The target was a cupin type-2 domain-containing protein.

Target sequence: MCAGLAACPPRTGYLACHRHTQAEIYYITAGSGVVVIDGTEHVVSKGAVVFIPGDAEHGVRNEGEESLEWFYVFPTAGFGDVVYRFSRETKL

Starting nanobody, numbered sequentially along the chain: QVQLQESGGGLVQAGGSLRLSCAASGGTDNIVLMAWFRQAPGKAREFAAGIDRLGDTIDYEDSVKGRFTISRDNAKNTMYLQMNSLKPEDTAVYYCAASGFVDRDYPWGARNFEYWGKGTQVTVSS

Predicted complex (target, then binder):
Amino acid sequence: MCAGLAACPPRTGYLACHRHTQAEIYYITAGSGVVVIDGTEHVVSKGAVVFIPGDAEHGVRNEGEESLEWFYVFPTAGFGDVVYRFSRETKL
Amino acid sequence: QVQLQESGGGLVQAGGSLRLSCAASGGTDNIVLMAWFRQAPGKAREFAAGIDRLGDTIDYEDSVKGRFTISRDNAKNTMYLQMNSLKPEDTAVYYCAASGFVDRDYPWGARNFEYWGKGTQVTVSS
Repeated sequence: MCAGLAACPPRTGYLACHRHTQAEIYYITAGSGVVVIDGTEHVVSKGAVVFIPGDAEHGVRNEGEESLEWFYVFPTAGFGDVVYRFSRETKL
Repeated sequence: QVQLQESGGGLVQAGGSLRLSCAASGGTDNIVLMAWFRQAPGKAREFAAGIDRLGDTIDYEDSVKGRFTISRDNAKNTMYLQMNSLKPEDTAVYYCAASGFVDRDYPWGARNFEYWGKGTQVTVSS
């Protein structure tokens, strides 16, 4: 398992839609915003747990006034094999 | 859609200086981090220097610390890399990159950056 913390700053911060072969979990630690999974928008806030299946296209956006922050987890020992494949058609 | 355009590359003698520029346009309010990466012939693209929107976070690869200075002018949406005391091993294509989010543990991983310029060649002769 490997993990990290990520943030989308207020109003304009976003993680562009992408995919990777590994499944992923987000745990929202602060703020609120939107996680998109395979084109479906999911409103999230602090305490939300998000499961992202392997190869699911996903992204994050924050149009709010507070930082949107999350803890993320991959099932791999490290990040060396995690390759983000960004999509031009599903940008947040 | 964010577009990034590098300029300022060229040929310089060892010990010389160059200043690279990266002009950002389109959707620039979405940019949180900007960085310079470089790719020497036959090598992987590697982080060189990075800066956040406000200039509060600045980081350098160890091999360039003390020689390179990153900065940005937010009024012009332009990032700069001042490269001093250049060495032949600094020869590479230098790429500007931008990201709309922050990985607080691994902020400068190339995987985090969606937007890339086409690169500018820097060649340092002995």

All structures and binding changes described here were predicted by computation, and none was observed experimentally.

The first mutant was D29Y/F113P. In the binder's CDR1, D29 had hydrogen-bonded to the backbone of target T12, while F113 in CDR3 only grazed target F86. This mutant was a poorer predicted binder than the starting sequence, which remained the parent. It could not be placed reliably on the target, so loss of the hydrogen bond was only a possible cause.

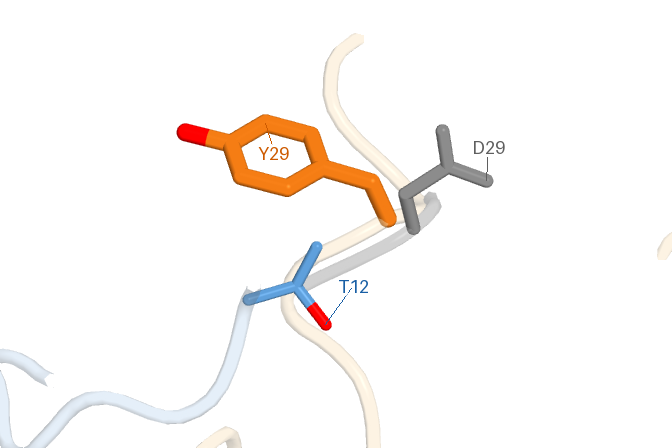
D29Y overlaid on the parent's pose near target T12, with the old side chain gray, the new one orange and the target blue. In every panel, a dashed line is a polar contact in that particular model; the text goes by what most predictions agree on, which may be fewer bonds.

F101W/V102I changed neighbors in CDR3. F101 had rested against target A6 and L15 and shared a backbone hydrogen bond with Y14, while V102 paired with the backbone of target A7. The result was a better predicted binder and became the parent sequence. W101 lost the hydrogen bond but kept the packing and also reached target Y84, and I102 preserved the backbone pairing. The larger indole probably covered this hydrophobic patch more fully, although neither substitution was tested alone.

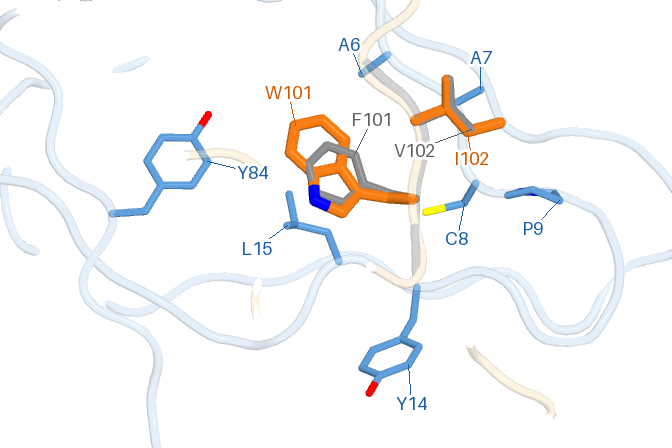
F101W/V102I among target A6, A7, Y14, L15 and Y84.

I102V/Y106N restored valine opposite target A7 and replaced the tyrosine that lay against F79, in a target helix. It gave a much poorer predicted binder, with no dependable binding geometry. Since valine had been accommodated in the starting design, suspicion fell on Y106N: a small amide offers a phenylalanine little nonpolar surface.

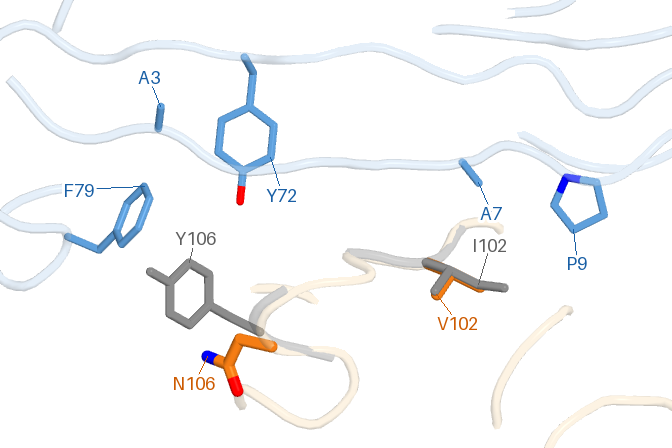
I102V/Y106N with target A7, P9, Y72 and F79.

In W101F/E114H, the residues replaced were the tryptophan touching target A6, L15 and Y84 and the glutamate touching target A16 and F86. A poorer predicted binder resulted, and the parent sequence stood. The new contacts were uncertain. A smaller ring may have surrendered the reach to target Y84, but the histidine could also have contributed.

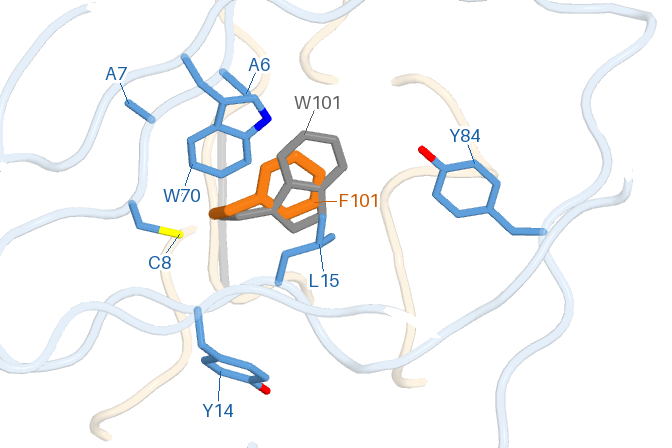
W101F beside target A6, L15, W70 and Y84.

Next came N30S/R104Y. Binder N30 had contacted target Y14, while R104 lay along target L5, paired with its backbone and formed a salt bridge with target E69. This was a better predicted binder, and both substitutions were kept. S30 touched target T12 as well as Y14. Y104 gave up the salt bridge but retained the backbone pairing and spread across target L5, A6 and A7, suggesting that this nonpolar strand suited a flat ring more than a charge. Elsewhere, binder W101 reached target W70, and binder R111 exchanged packing against target F79 for a hydrogen bond to its backbone.

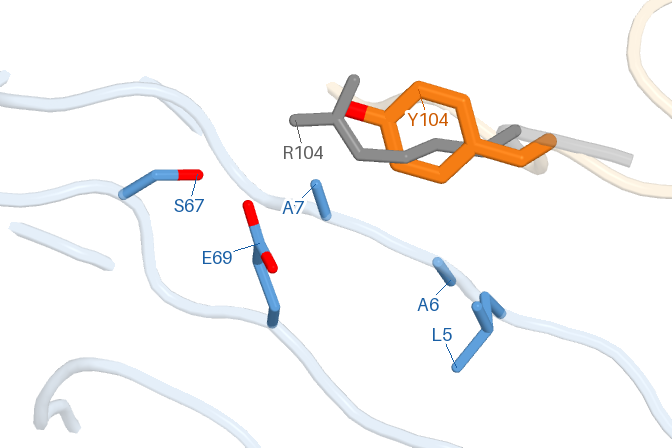
R104Y with target L5, A6, A7 and E69.

D29E/D103R altered two binder aspartates, the first hydrogen-bonded to the backbone of target T12, the second both hydrogen-bonded to and resting against target Y72. The mutant was a far poorer predicted binder and was dropped. No trustworthy complex emerged, but putting a long cation in place of the short acceptor beside target Y72 seemed the more disruptive change.

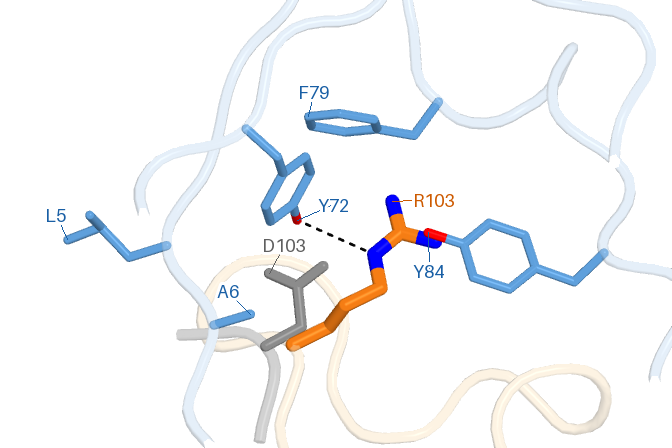
D103R near target L5, Y72, F79 and Y84.

G100R/Y106V replaced the glycine paired with the backbone of target Y14 and the tyrosine covering target F79 and G80. It too was a much poorer predicted binder than the parent sequence, and its placement was unresolved. Arginine may have crowded the target loop, or valine may have been too short to reach the helix.

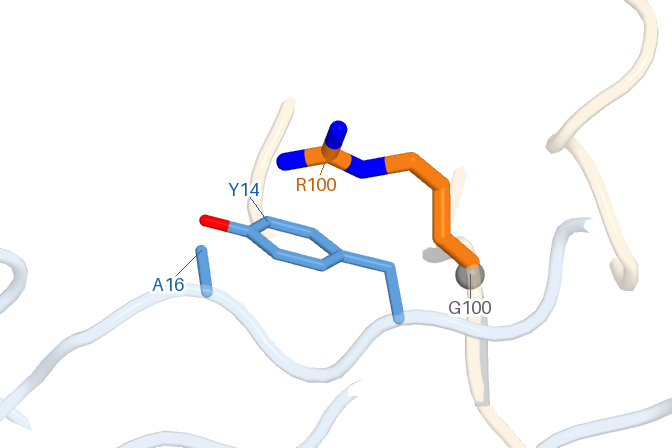
G100R beside target Y14 and A16.

In R53E/D105Y, the CDR2 arginine had made no lasting target contact, whereas D105 touched target G4 and hydrogen-bonded to the backbone of L5. The pair made a poorer predicted binder and was not kept. Y105 lay against target A3 and G4 without that hydrogen bond. Binder W101 also lost target W70, and binder R111 reverted from hydrogen bonding to packing at target F79. The added ring apparently did not repay these losses, though an indirect effect of the charge reversal remained possible.

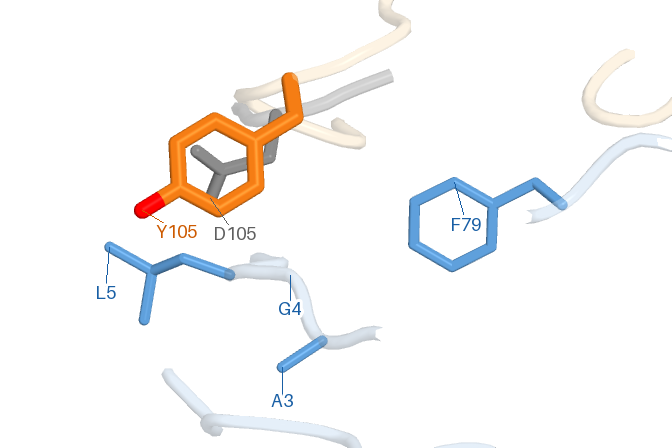
D105Y with target A3, G4, L5 and F79.

Y104N/Y106N exchanged two binder tyrosines, one lying along target L5 to A7 and the other over target F79 and G80. The outcome was a far poorer predicted binder, which was discarded. Its contacts could not be assigned, but small polar amides were unlikely to replace the broad surfaces of the rings.

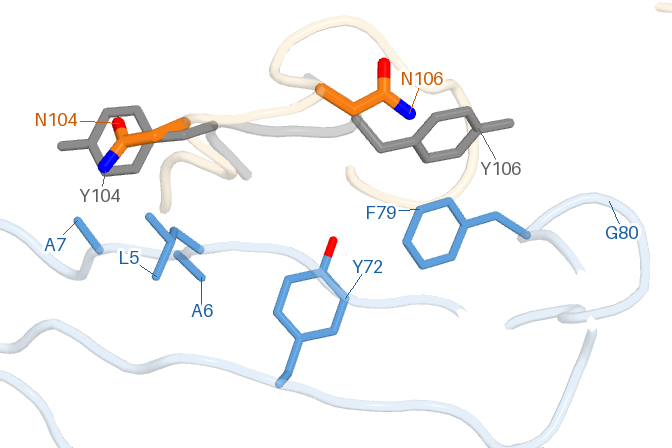
Y104N/Y106N with target L5, A6, A7, F79 and G80.

G100P/D105S revisited the glycine bonded to target Y14 and the aspartate beside target G4 and L5. A better predicted binder emerged and became the parent sequence. P100 kept the backbone hydrogen bond and added packing against target Y14. S105 still hydrogen-bonded to the backbone of target L5 and touched F79 as well as G4. Binder W101 and I102 gained packing against target Y14 and A7, respectively. Proline may have stiffened CDR3 in a suitable shape, while serine supplied a hydrogen bond without a charge, but their contributions were not separated.

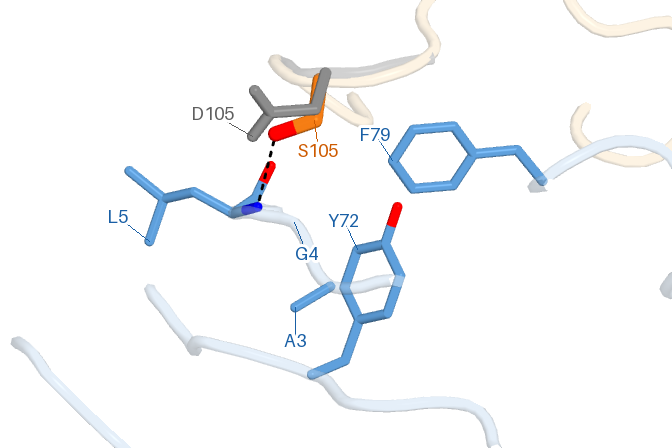
D105S beside target G4, L5 and F79.

P100I/S105D then replaced the proline against target Y14 and the serine against target G4, L5 and F79. This mutant was a much poorer predicted binder, lacking a well-defined complex, and was set aside. Aspartate had been tolerated in earlier parents, so the bulky, branched isoleucine was the likelier cause.

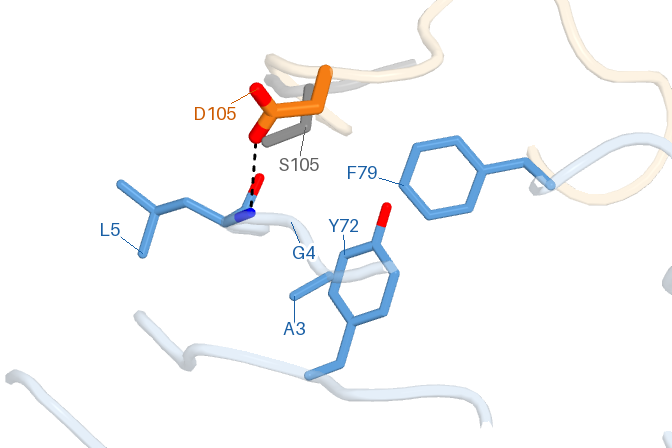
S105D near target G4, L5, Y72 and F79.

S30R/Y104V changed the serine touching target T12 and Y14 and the tyrosine spanning target L5 to A7. Compared with the parent sequence, it was a far poorer predicted binder. R30 kept the serine's contacts and added a hydrogen bond to the backbone of target T12, and binder S105 gained backbone pairing with target L5. However, V104, though still paired with the strand, no longer reached target A7. Binder W101 also lost target Y14 and W70, and binder S105 lost target F79. The lost packing plausibly outweighed the new hydrogen bonds.

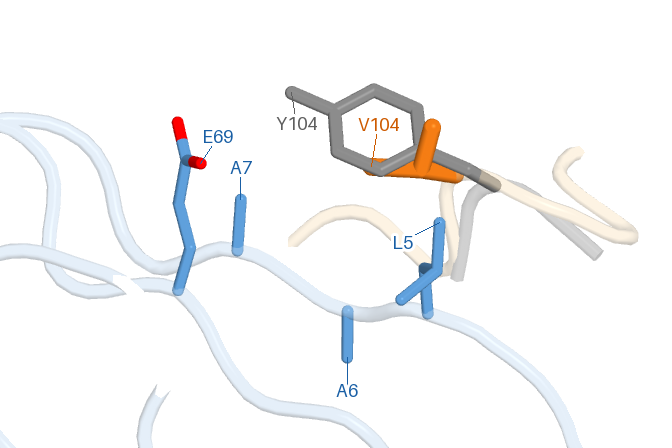
Y104V with target L5, A6, A7 and E69.

S30H/D103A altered the same serine, together with the aspartate hydrogen-bonded to target Y72. It produced a much poorer predicted binder and was not carried forward. The bound arrangement was unclear, but alanine's side chain cannot hydrogen-bond, which pointed again to position 103 without clearing the histidine.

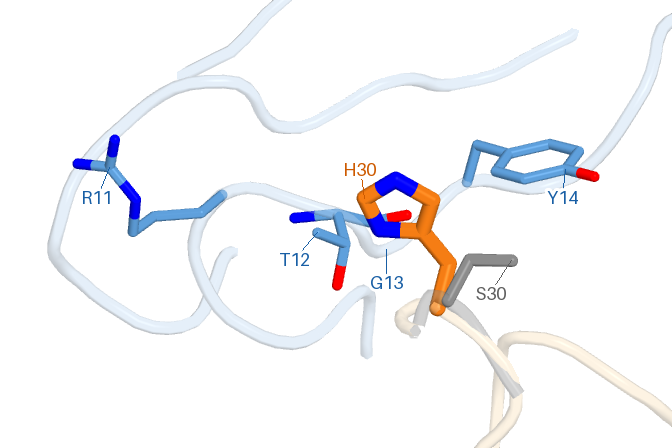
S30H overlaid on the parent's pose beside target R11, T12, G13 and Y14.

In D56S/Y115I, the CDR2 aspartate had no persistent target partner, while Y115 had leaned on target Y14 and hydrogen-bonded to it. The mutant was a better predicted binder and took over as the parent sequence. S56 likewise made no stable contact, and I115 only brushed target Y14. The contacts did not explain the gain.

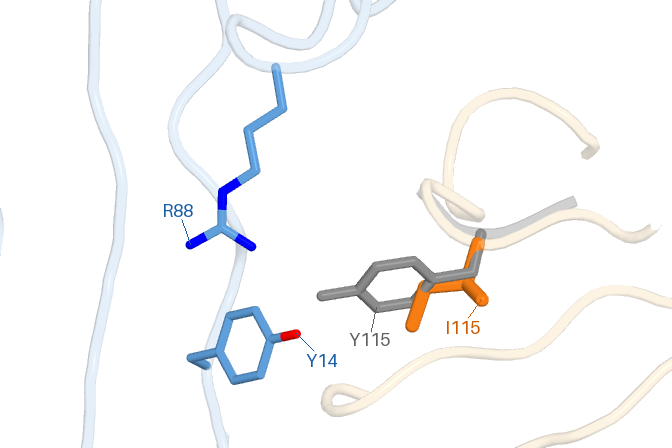
Y115I near target Y14 and R88.

D103E/I115F lengthened the acid bonded to target Y72 and put a ring where isoleucine had skimmed target Y14. It was a much poorer predicted binder, so the parent sequence was retained. No reliable structure was obtained. An extra methylene may have misplaced the carboxylate, which would mean that length mattered as well as charge, although I115F could have shared the blame.

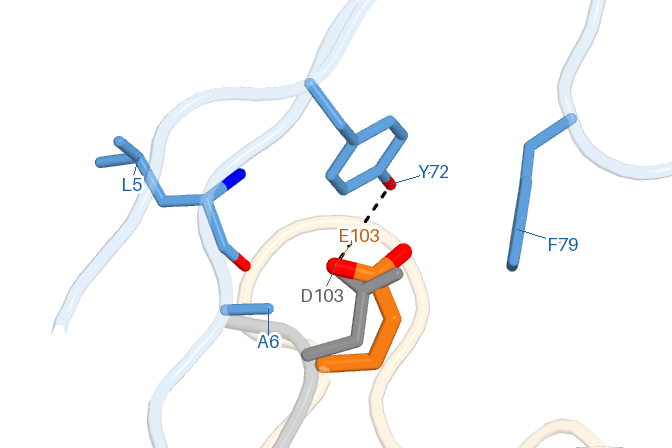
D103E with target L5, A6, Y72 and F79.

W101M/R111T replaced the tryptophan nestled among target A6, Y14, L15, W70 and Y84, and the arginine that hydrogen-bonded to the backbone of target F79 and lay against V82 and Y84. The result was a far poorer predicted binder whose position on the target was uncertain. Methionine probably could not match the indole's breadth, nor threonine the arginine's reach.

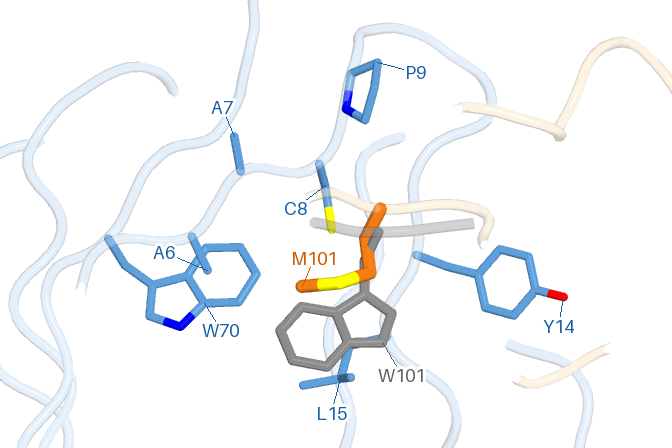
W101M among target A6, Y14, L15 and W70.

The best design overall carried N30S/D56S/G100P/F101W/V102I/R104Y/D105S/Y115I. It was a far better predicted binder than the starting nanobody, and its interface was modeled with confidence.

Final sequence: QVQLQESGGGLVQAGGSLRLSCAASGGTDSIVLMAWFRQAPGKAREFAAGIDRLGSTIDYEDSVKGRFTISRDNAKNTMYLQMNSLKPEDTAVYYCAASPWIDYSYPWGARNFEIWGKGTQVTVSS

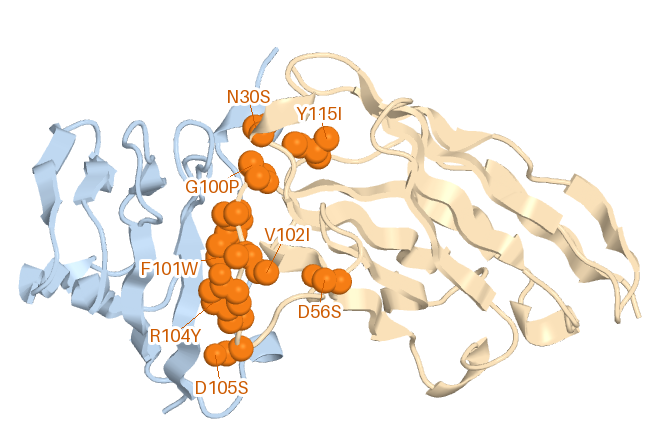
The final complex, with the target pale blue, the binder pale orange and side chains that differ from the start as orange spheres.

The predictions favored an interface carried by CDR3, with its backbone paired to target L5, A7 and Y14 and its side chains covering the nearby nonpolar surface. On the binder, this meant large aromatics at W101, Y104 and Y106, proline at 100 and an aliphatic residue at 102. Short hydrogen-bonding side chains suited binder positions 103 and 105, with aspartate facing target Y72 and serine facing the target backbone. Support came from a small S30 at the target loop, a long R111 reaching target F79, V82 and Y84, and E114 against target A16 and F86.

Because substitutions came in pairs, each preference remained an inference. With that caution, the predictions argued against shrinking the binder's three interface aromatics, replacing D103 even with glutamate, putting bulky residues at 100 or 105, or trading broad packing for extra hydrogen bonds.